The starting design is a 118-residue nanobody (VHH) directed at a helix-turn-helix protein from Rhodocyclales, and the modelling gives it no reliable position on that target. Structures and effects alike are computed, not measured, and come from comparing predicted interfaces.

The target sequence is: MSPAQVLLRAQRAAGKTLTQIAAEIGYSRTAVSLYQGGKYDRDAARLEAAIVRAYDRRVCPHLGESVEPELCVRKALAPKPFGGSARLTWWMRCQGCAHRPEES

The starting nanobody is: EVQLQASGGGLVQPGGSLRLSCAASGIVSSLDLESWYRQAPGKQREVVATIHKNGRTFYQDSVEGRFTISRDMAKNTVYLQMNSLKPEDTAVYFCNALSYYGGVNEYWGQGTQVTVSS

Here is the predicted structure of the unmutated complex.
């Protein structure tokens, strides 16, 4: 099951309707319904990205607070910083973090 | 809880070597990464080397090739082997550990002085 399917099912289990989910991610209810049922006959990459952006919440071990997944992509997958001890510290902590994104 | 005890500092001539030790006690199986930092007089504390639970290591550019971070799991001790020491390596060195168990927890050892001088 893809990460987006896991997140979508978690929102459904928490009581959100497909209409609410569709509104939150910027898609039609029909598109979300077809996707949930495995019947979405288009490239799902953009829809999956929208689900992940809306619902993938994680606590950053460096910051001690919840962060958007896009921040983890920018920090963990960036080149090793030159100089700047604070930036280097954050980068180093991300390299073994359980939330480290996979490279595409 | 984790307690960190750093040791191994001293006075050494340029080109010399030292090995720092950071012994960990307490709930050490929960540690996710351990690091060495240093702070020279009048400067900000800076990261020197990091070793993650999975064994991956990372170094500040200025020490790469000269310093090696390693871990002895049986002794719960992290080492920093410092070779080809230069006067600019003079600083107080601190060990640090992070755990994600039960939230985010950071632990610091006391400093150990390293002085590189003729």
């Amino acid at each position: 099951m893809s990460p987006a399917q896991v997140l979508l099912r978690a929102q459904r289990a928490a009581g959100k309707t497909l209409t609410q989910i569709a509104a939150e991610i910027g898609y039609s209810r029909t598109a979300v319904s077809l996707y949930q049922g495995g019947k979405y006959d288009r490239d799902a990459a953009r829809l999956e990205a929208a689900i992940v952006r809306a619902y993938d919440r994680r606590v950053c071990p460096h910051l001690g607070e919840s962060v958007e997944p896009e921040l983890c992509v920018r920090k963990a997958l960036a080149p090793k910083p030159f100089g700047g001890s604070a930036r280097l510290t954050w980068w180093m902590r991300c390299q073994g973090c359980a939330h480290r994104p996979e490279e595409s | 809880e984790v307690q960190l005890q750093a040791s191994g500092g001293g006075l050494v001539q340029p080109g010399g070597s030292l090995r720092l030790s950071c012994a960990a006690s307490g709930i050490v199986s929960s540690l996710d990464l351990e690091s060495w930092y240093r702070q020279a007089p009048g400067k900000q504390r800076e990261v020197v080397a990091t070793i993650h639970k999975n064994g991956r290591t990372f170094y500040q550019d200025s020490v790469e090739g000269r310093f090696t971070i390693s871990r002895d799991m049986a002794k719960n001790t992290v080492y920093l082997q410092m070779n080809s020491l230069k006067p600019e390596d003079t600083a107080v060195y601190f060990c640090n550990a992070l755990s994600y168990y039960g939230g985010v927890n950071e632990y610091w050892g006391q400093g150990t002085q390293v002085t590189v001088s003729s």

Residues are numbered sequentially along each chain, not by an antibody scheme. Each mutant is built on and compared with the reference, the best design so far, which is initially the starting nanobody.

The mutant combining Tyr59 to Met in CDR2 with Tyr100 to Arg in CDR3 looks, in prediction, like a wash. Two aromatic rings give way to flexible chains, one positively charged, and the nanobody still has no settled position.

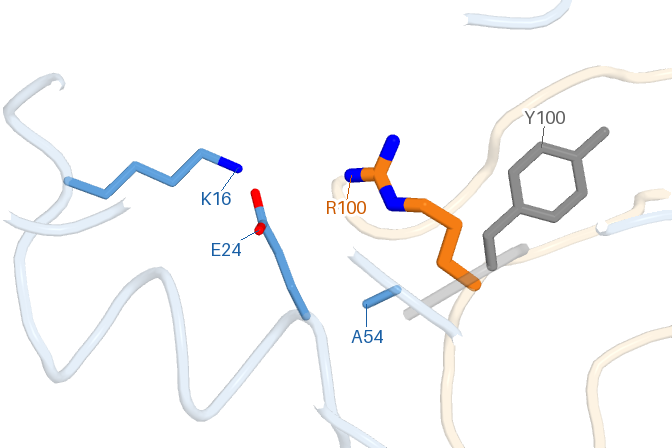
Tyr100 to Arg near target Lys16, Glu24 and Ala54, with the old binder laid onto the new pose; the old side chain is gray, the new one orange and the target residues blue. The close-ups each come from a single predicted structure, whose polar contacts are dashed; the discussion ignores those that don't recur across predictions.

For His52 to Gln with Phe58 to Trp, both in CDR2, the predicted call is reduced binding. The pair exchanges an imidazole for an amide and enlarges an aromatic ring. Neither design docks reliably, so contacts cannot explain the loss.

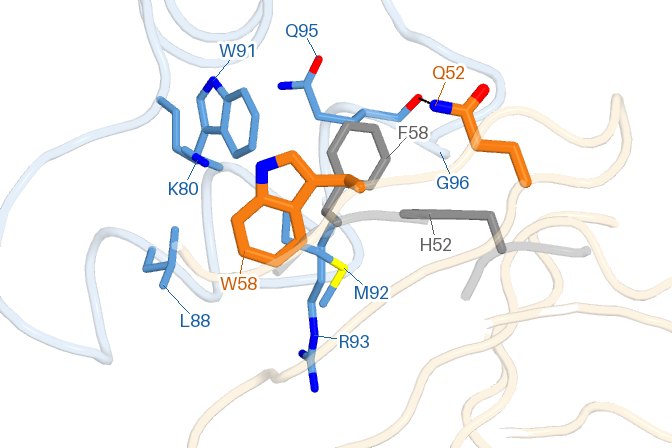
Phe58 to Trp and His52 to Gln, with target residues including Trp91, Met92 and Gln95.

If we introduce Asn105 to Thr in CDR3, the expected result is steady binding. One small polar residue replaces another, and the placement remains uncertain.

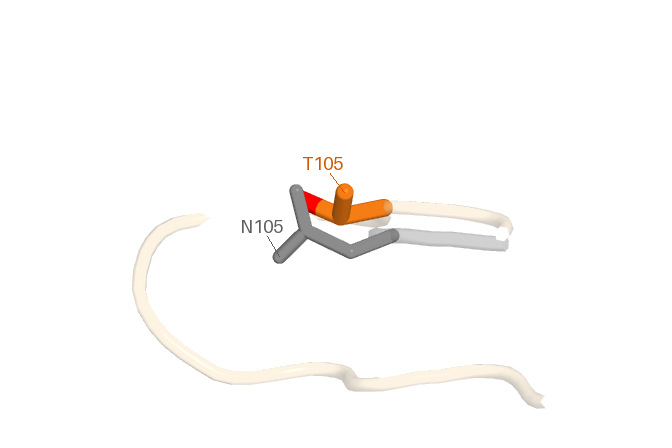
Asn105 to Thr, with no target residue close enough to be drawn.

If the binder takes on Val104 to Trp in CDR3, its modelled engagement with the target is preserved. Valine had no identifiable partner, whereas the indole rests against Pro61 in a target loop. Aromatic rings pair well with proline, but this contact brings no clear gain, and the mutation is not kept.

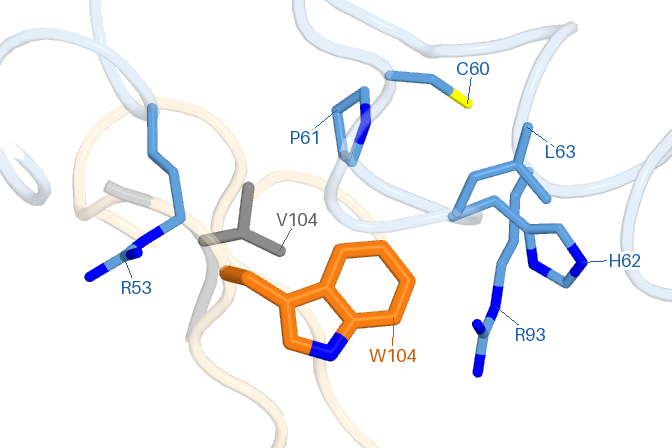
Val104 to Trp near target Pro61, His62 and Arg93, with the old binder laid onto the new pose.

For Leu33 to Met in CDR1, Phe58 to Gly in CDR2 and Tyr101 to Leu in CDR3, the computed verdict is neutral. Two rings are removed without apparent cost, which says little while there is no defined interface to disrupt.

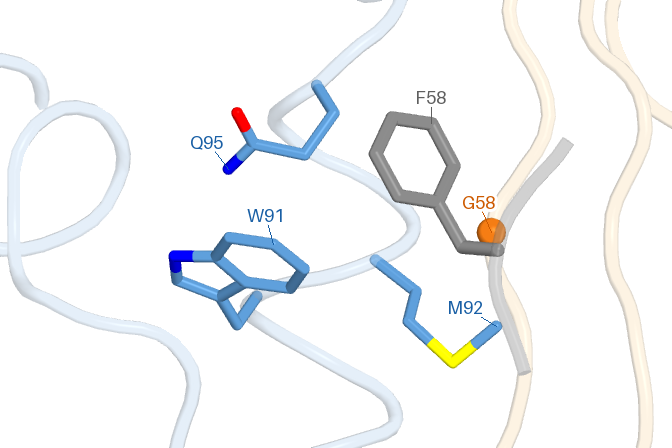
Phe58 to Gly beside target Trp91, Met92 and Gln95.

As a variant of the reference, Leu98 to Pro in CDR3 is predicted to be about as effective a binder. Where leucine could not be placed, the new proline lies against target Pro61. This small nonpolar contact is not enough to displace the reference.

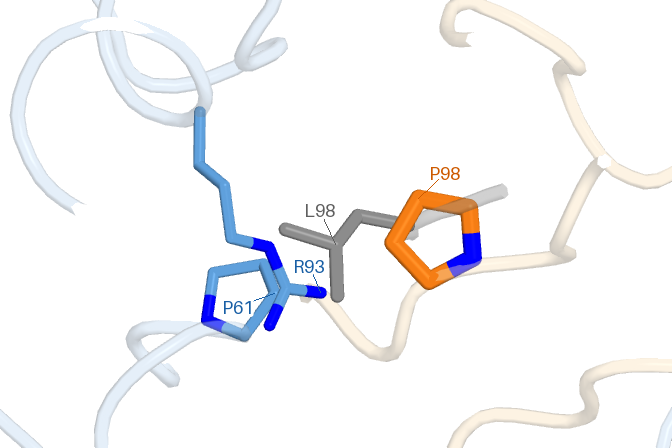
Leu98 to Pro near target Pro61 and Arg93, with the old binder laid onto the new pose.

The mutant carrying Arg56 to Tyr and Tyr59 to Leu in CDR2, with Val104 to Phe in CDR3, looks like a step backward in the model. It loses a positive charge and becomes more hydrophobic, but without a dependable pose the cause is unclear.

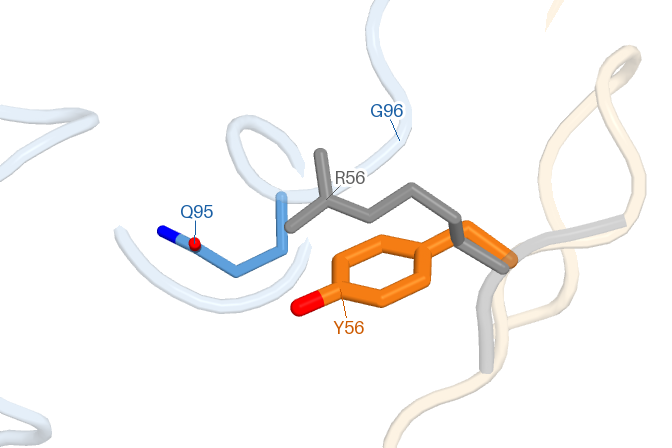
Arg56 to Tyr near target Gln95 and Gly96, with the old binder laid onto the new pose.

For Phe58 to Asn with Tyr101 to Asp, the predicted call is little change in binding. Short polar side chains replace rings in CDR2 and CDR3, and neither finds a definite partner.

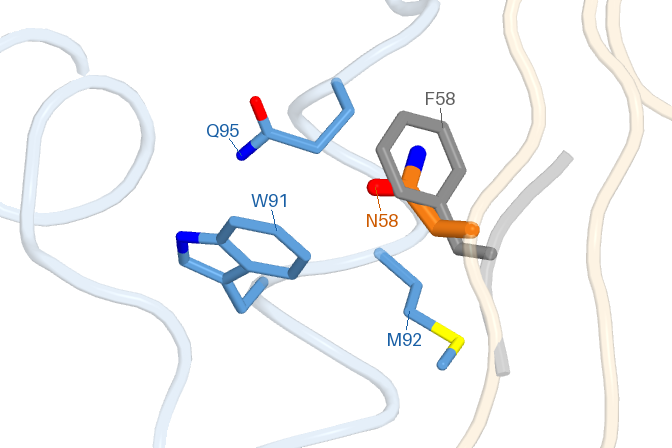
Phe58 to Asn beside target Trp91, Met92 and Gln95.

If we introduce Asn96 to Tyr, the model anticipates looser binding. A bulky ring at the base of CDR3 might disturb the loop, although no trustworthy contacts support that inference.

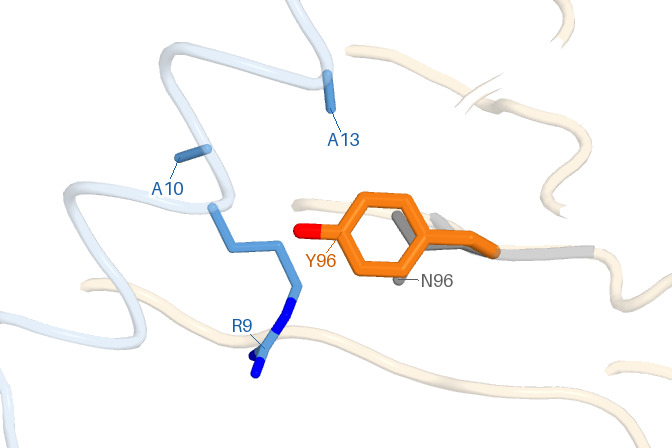
Asn96 to Tyr near target Arg9, Ala10 and Ala13, with the old binder laid onto the new pose.

If the binder takes on Lys53 to Arg in CDR2, with Tyr100 to Glu and Val104 to Thr in CDR3, its predicted engagement stays about level. CDR2 keeps its charge, CDR3 becomes more polar and acidic, and the docking remains unresolved.

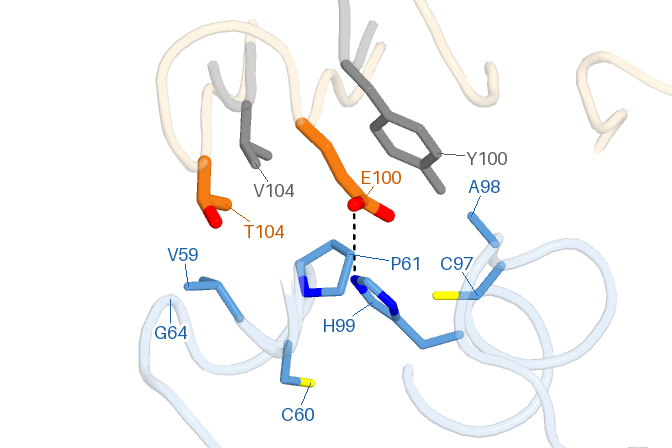
Tyr100 to Glu and Val104 to Thr, with target residues including Pro61, Cys97 and Ala98.

For Arg56 to Val in CDR2 with Glu106 to Leu in CDR3, the computed verdict is unfavorable. Two charged residues become hydrophobic, again without a credible pose. Both mutants lacking Arg56 have fared worse, but each carries other mutations that could be responsible.

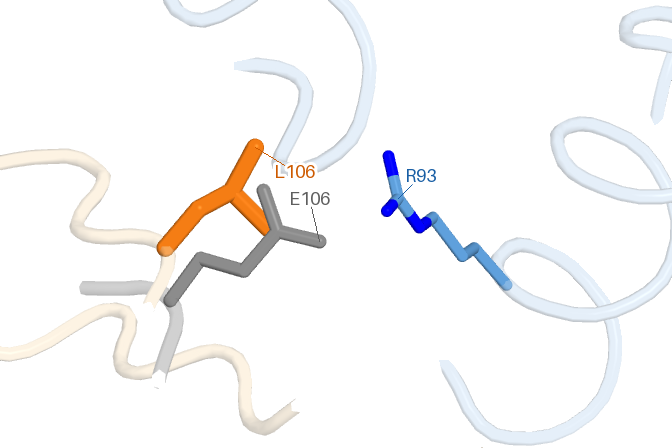
Glu106 to Leu beside target Arg93.

As a variant of the reference, Phe58 to Tyr is expected to bind about equally well. The ring gains only a hydroxyl, which does not fix the nanobody in place.

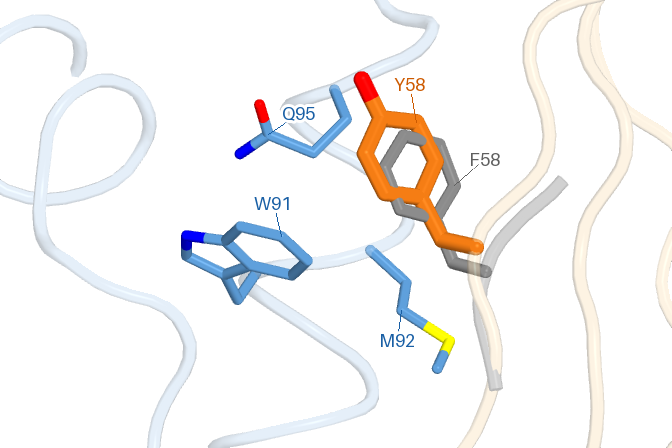
Phe58 to Tyr beside target Trp91, Met92 and Gln95.

The mutant pairing Tyr100 to Val with Val104 to Met looks much like the reference in predicted binding. Shifting bulk along CDR3 in this way yields no dependable contact.

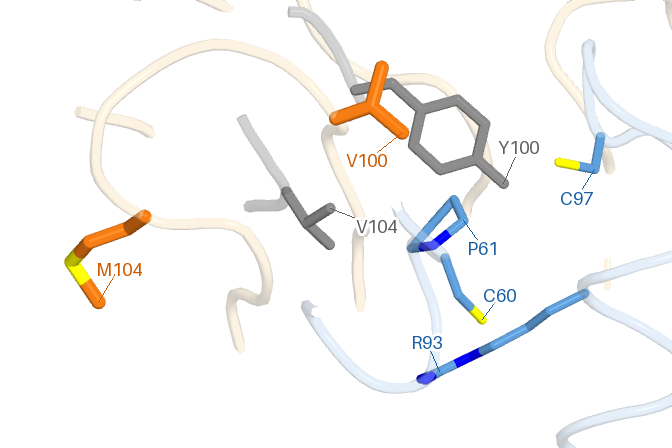
Tyr100 to Val and Val104 to Met near target Cys60, Pro61, Arg93 and Cys97.

For Leu98 to Phe with Tyr101 to Val, both in CDR3, the predicted call is enhanced binding. The previously unplaced nanobody now has a defined pose. Phe98 sits against target Pro61, His62 and Arg93, partners that suit a flat aromatic face, while the compact Val101 meets Glu24 and Ala54 on the target's helices. Neither mutation is tested alone, so they share the credit, and this mutant becomes the reference.

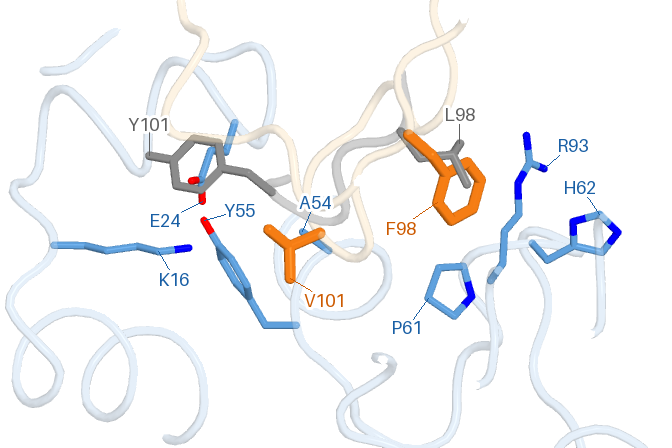
Tyr101 to Val and Leu98 to Phe among target residues including Glu24, Ala54, Pro61 and Arg93, with the old binder laid onto the new pose.

If we introduce Phe58 to Trp into this reference, the prediction is much looser binding. Phenylalanine lies against Trp91, Met92 and Gln95 of a target helix, and with tryptophan the pose is no longer reliable. The larger ring may not fit the way this particular reference sits.

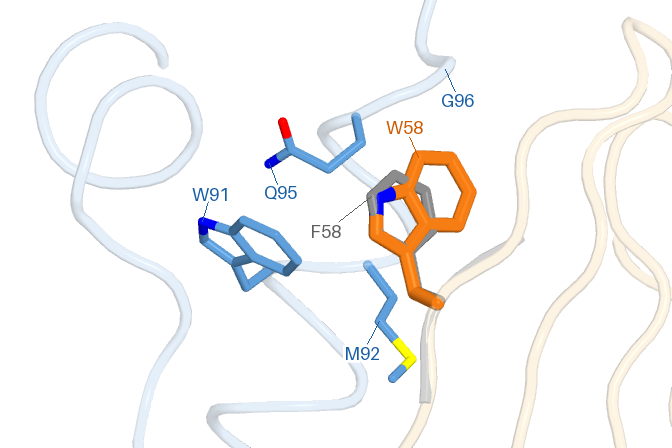
Phe58 to Trp beside target Trp91, Met92, Gln95 and Gly96.

If the binder takes on Val104 to Asn, its modelled engagement is enhanced, and the mutant becomes the reference. Neither residue touches the target consistently, and binder Val101 even loses its contact with target Ala54, so the contacts do not explain the gain. An amide may simply suit an exposed loop position better than valine does.

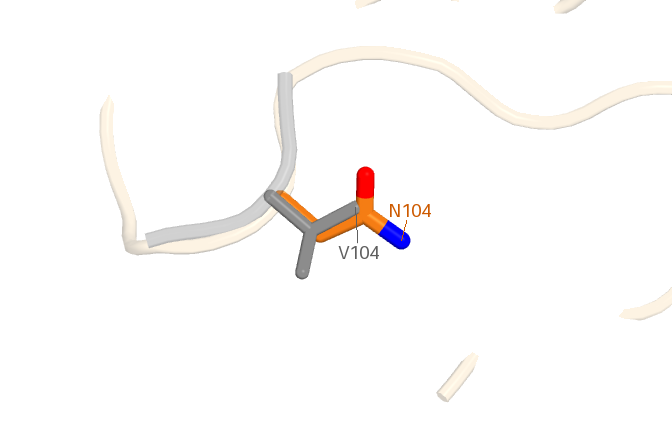
Val104 to Asn, with no target residue close enough to be drawn.

For Asp32 to Asn in CDR1, Phe58 to Trp in CDR2 and Tyr100 to Gly in CDR3, the computed verdict is strongly favorable. Asp32 had no steady partner, whereas the neutral Asn32 lies against target Gly96 and hydrogen-bonds to its backbone. Tyr100 contacted target Pro61, Gly96 and Cys97 and bonded to the backbone of Arg93 and Gly96; glycine gives these up for a backbone-to-backbone hydrogen bond with target Ala98. Trp58 retains target Trp91 and Gln95 but not Met92.

Elsewhere, binder Ile27, Ser30 and Leu33 gain contacts with target Thr19, Glu24 and Gly96, respectively. In the framework, Tyr37 loses its hydrogen bond to target Thr89, and Val47 its hold on target Gly84. Removing the tyrosine at 100 plausibly lets CDR1 approach and shifts the pose enough to accommodate Trp58, though no mutant isolates this effect. All three mutations pass into the new reference.

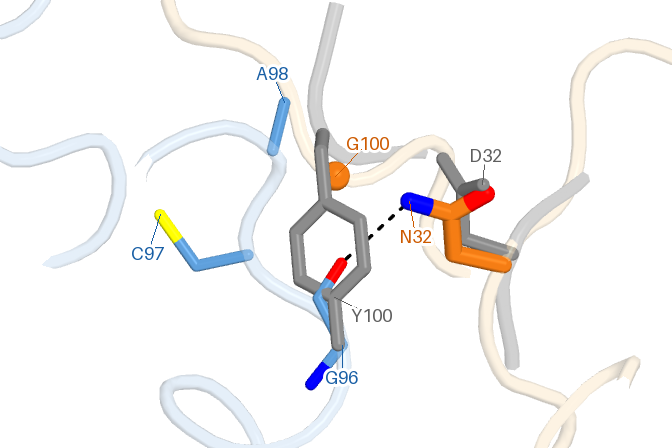
Tyr100 to Gly and Asp32 to Asn near target Gly96, Cys97 and Ala98, with the old binder laid onto the new pose.

As a variant of that reference, His52 to Tyr with Val101 to Leu is predicted to be a far weaker binder. His52 only grazes target Gln95 and Gly96, while tyrosine presses against both and bonds to the backbone of Met92. However, Val101 nestles against target Glu24, Ala54 and Tyr55, whereas leucine merely brushes Arg53 and Ala54. Binder Phe98 gains target His62, but Ile27, Ser30 and Asn32 lose their packing against target Thr19, Glu24 and Gly96. Either larger side chain could be levering CDR1 away.

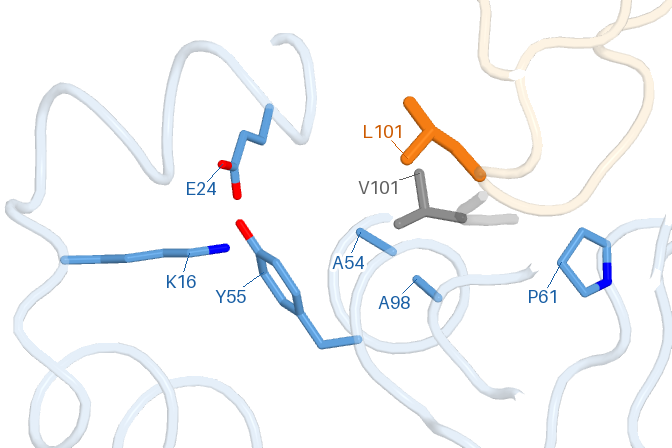
Val101 to Leu among target residues including Glu24, Ala54 and Tyr55.

The mutant combining Trp58 to Ile with Asn104 to Tyr looks, in prediction, like a large step backward. Isoleucine keeps target Trp91 and Gln95 and adds Met92, and binder Gln60 gains target Gly83. Asn104, which in this reference hydrogen-bonds to the backbone of target Ala23, gives way to a ring with no lasting contact. Binder Gly102 also loses its backbone bond to target Ala54, and Ile27 and Ser30 leave target Thr19 and Glu24. This suggests a loosened grip on those helices, though the two mutations cannot be separated.

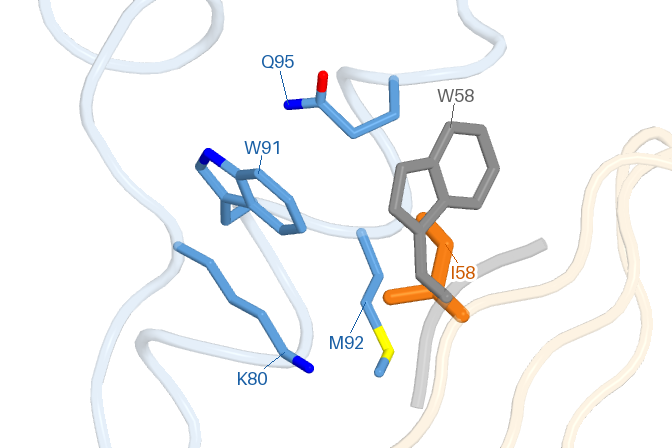
Trp58 to Ile beside target Lys80, Trp91, Met92 and Gln95.

The best design overall therefore carries Asp32 to Asn, Phe58 to Trp, Leu98 to Phe, Tyr100 to Gly, Tyr101 to Val and Val104 to Asn. It is predicted to bind far better than the start, with moderate confidence in its interface.

Its sequence is: EVQLQASGGGLVQPGGSLRLSCAASGIVSSLNLESWYRQAPGKQREVVATIHKNGRTWYQDSVEGRFTISRDMAKNTVYLQMNSLKPEDTAVYFCNAFSGVGGNNEYWGQGTQVTVSS

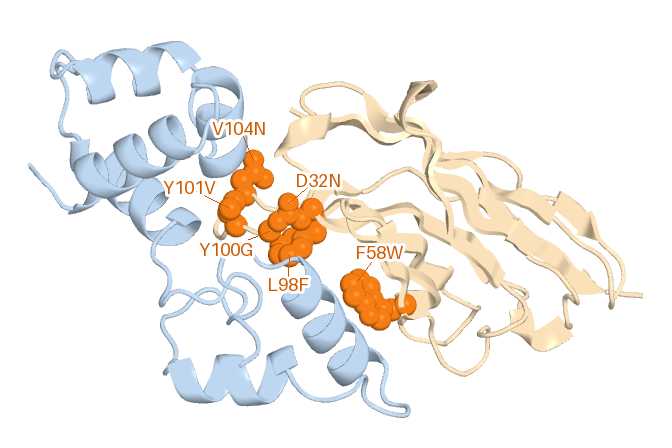
The whole final complex, with the target pale blue, the binder pale orange and the side chains that differ from the start as orange spheres.

Against this target, the predictions favor a CDR3 with an aromatic residue at 98, facing target Pro61 and Arg93, and a compact hydrophobic residue at 101, facing Glu24, Ala54 and Tyr55. Small or polar residues around them reach the target's backbone: binder Gly100 bonds to Ala98, Gly102 to Ala54, Asn104 to Ala23 and Asn105 to Pro61. In CDR1, the favored arrangement has a neutral amide at 32 against target Gly96, with binder Ile27 and Ser30 along the helix running from target Thr19 to Glu24.

The target surface from Leu88 to Gln95 takes mostly hydrophobic partners, namely binder Tyr37, Val47 and Trp58. Acidic residues complete the modelled interface, with binder Asp61 and Glu64 forming salt bridges to target Lys80, and binder Glu106 to target Arg93. In this pose, the predictions discourage enlarging 52 and 101 together, pairing Ile58 with Tyr104, or introducing Trp58 without its accompanying mutations. They also caution against accepting a new local contact at the cost of CDR1's hold on the target.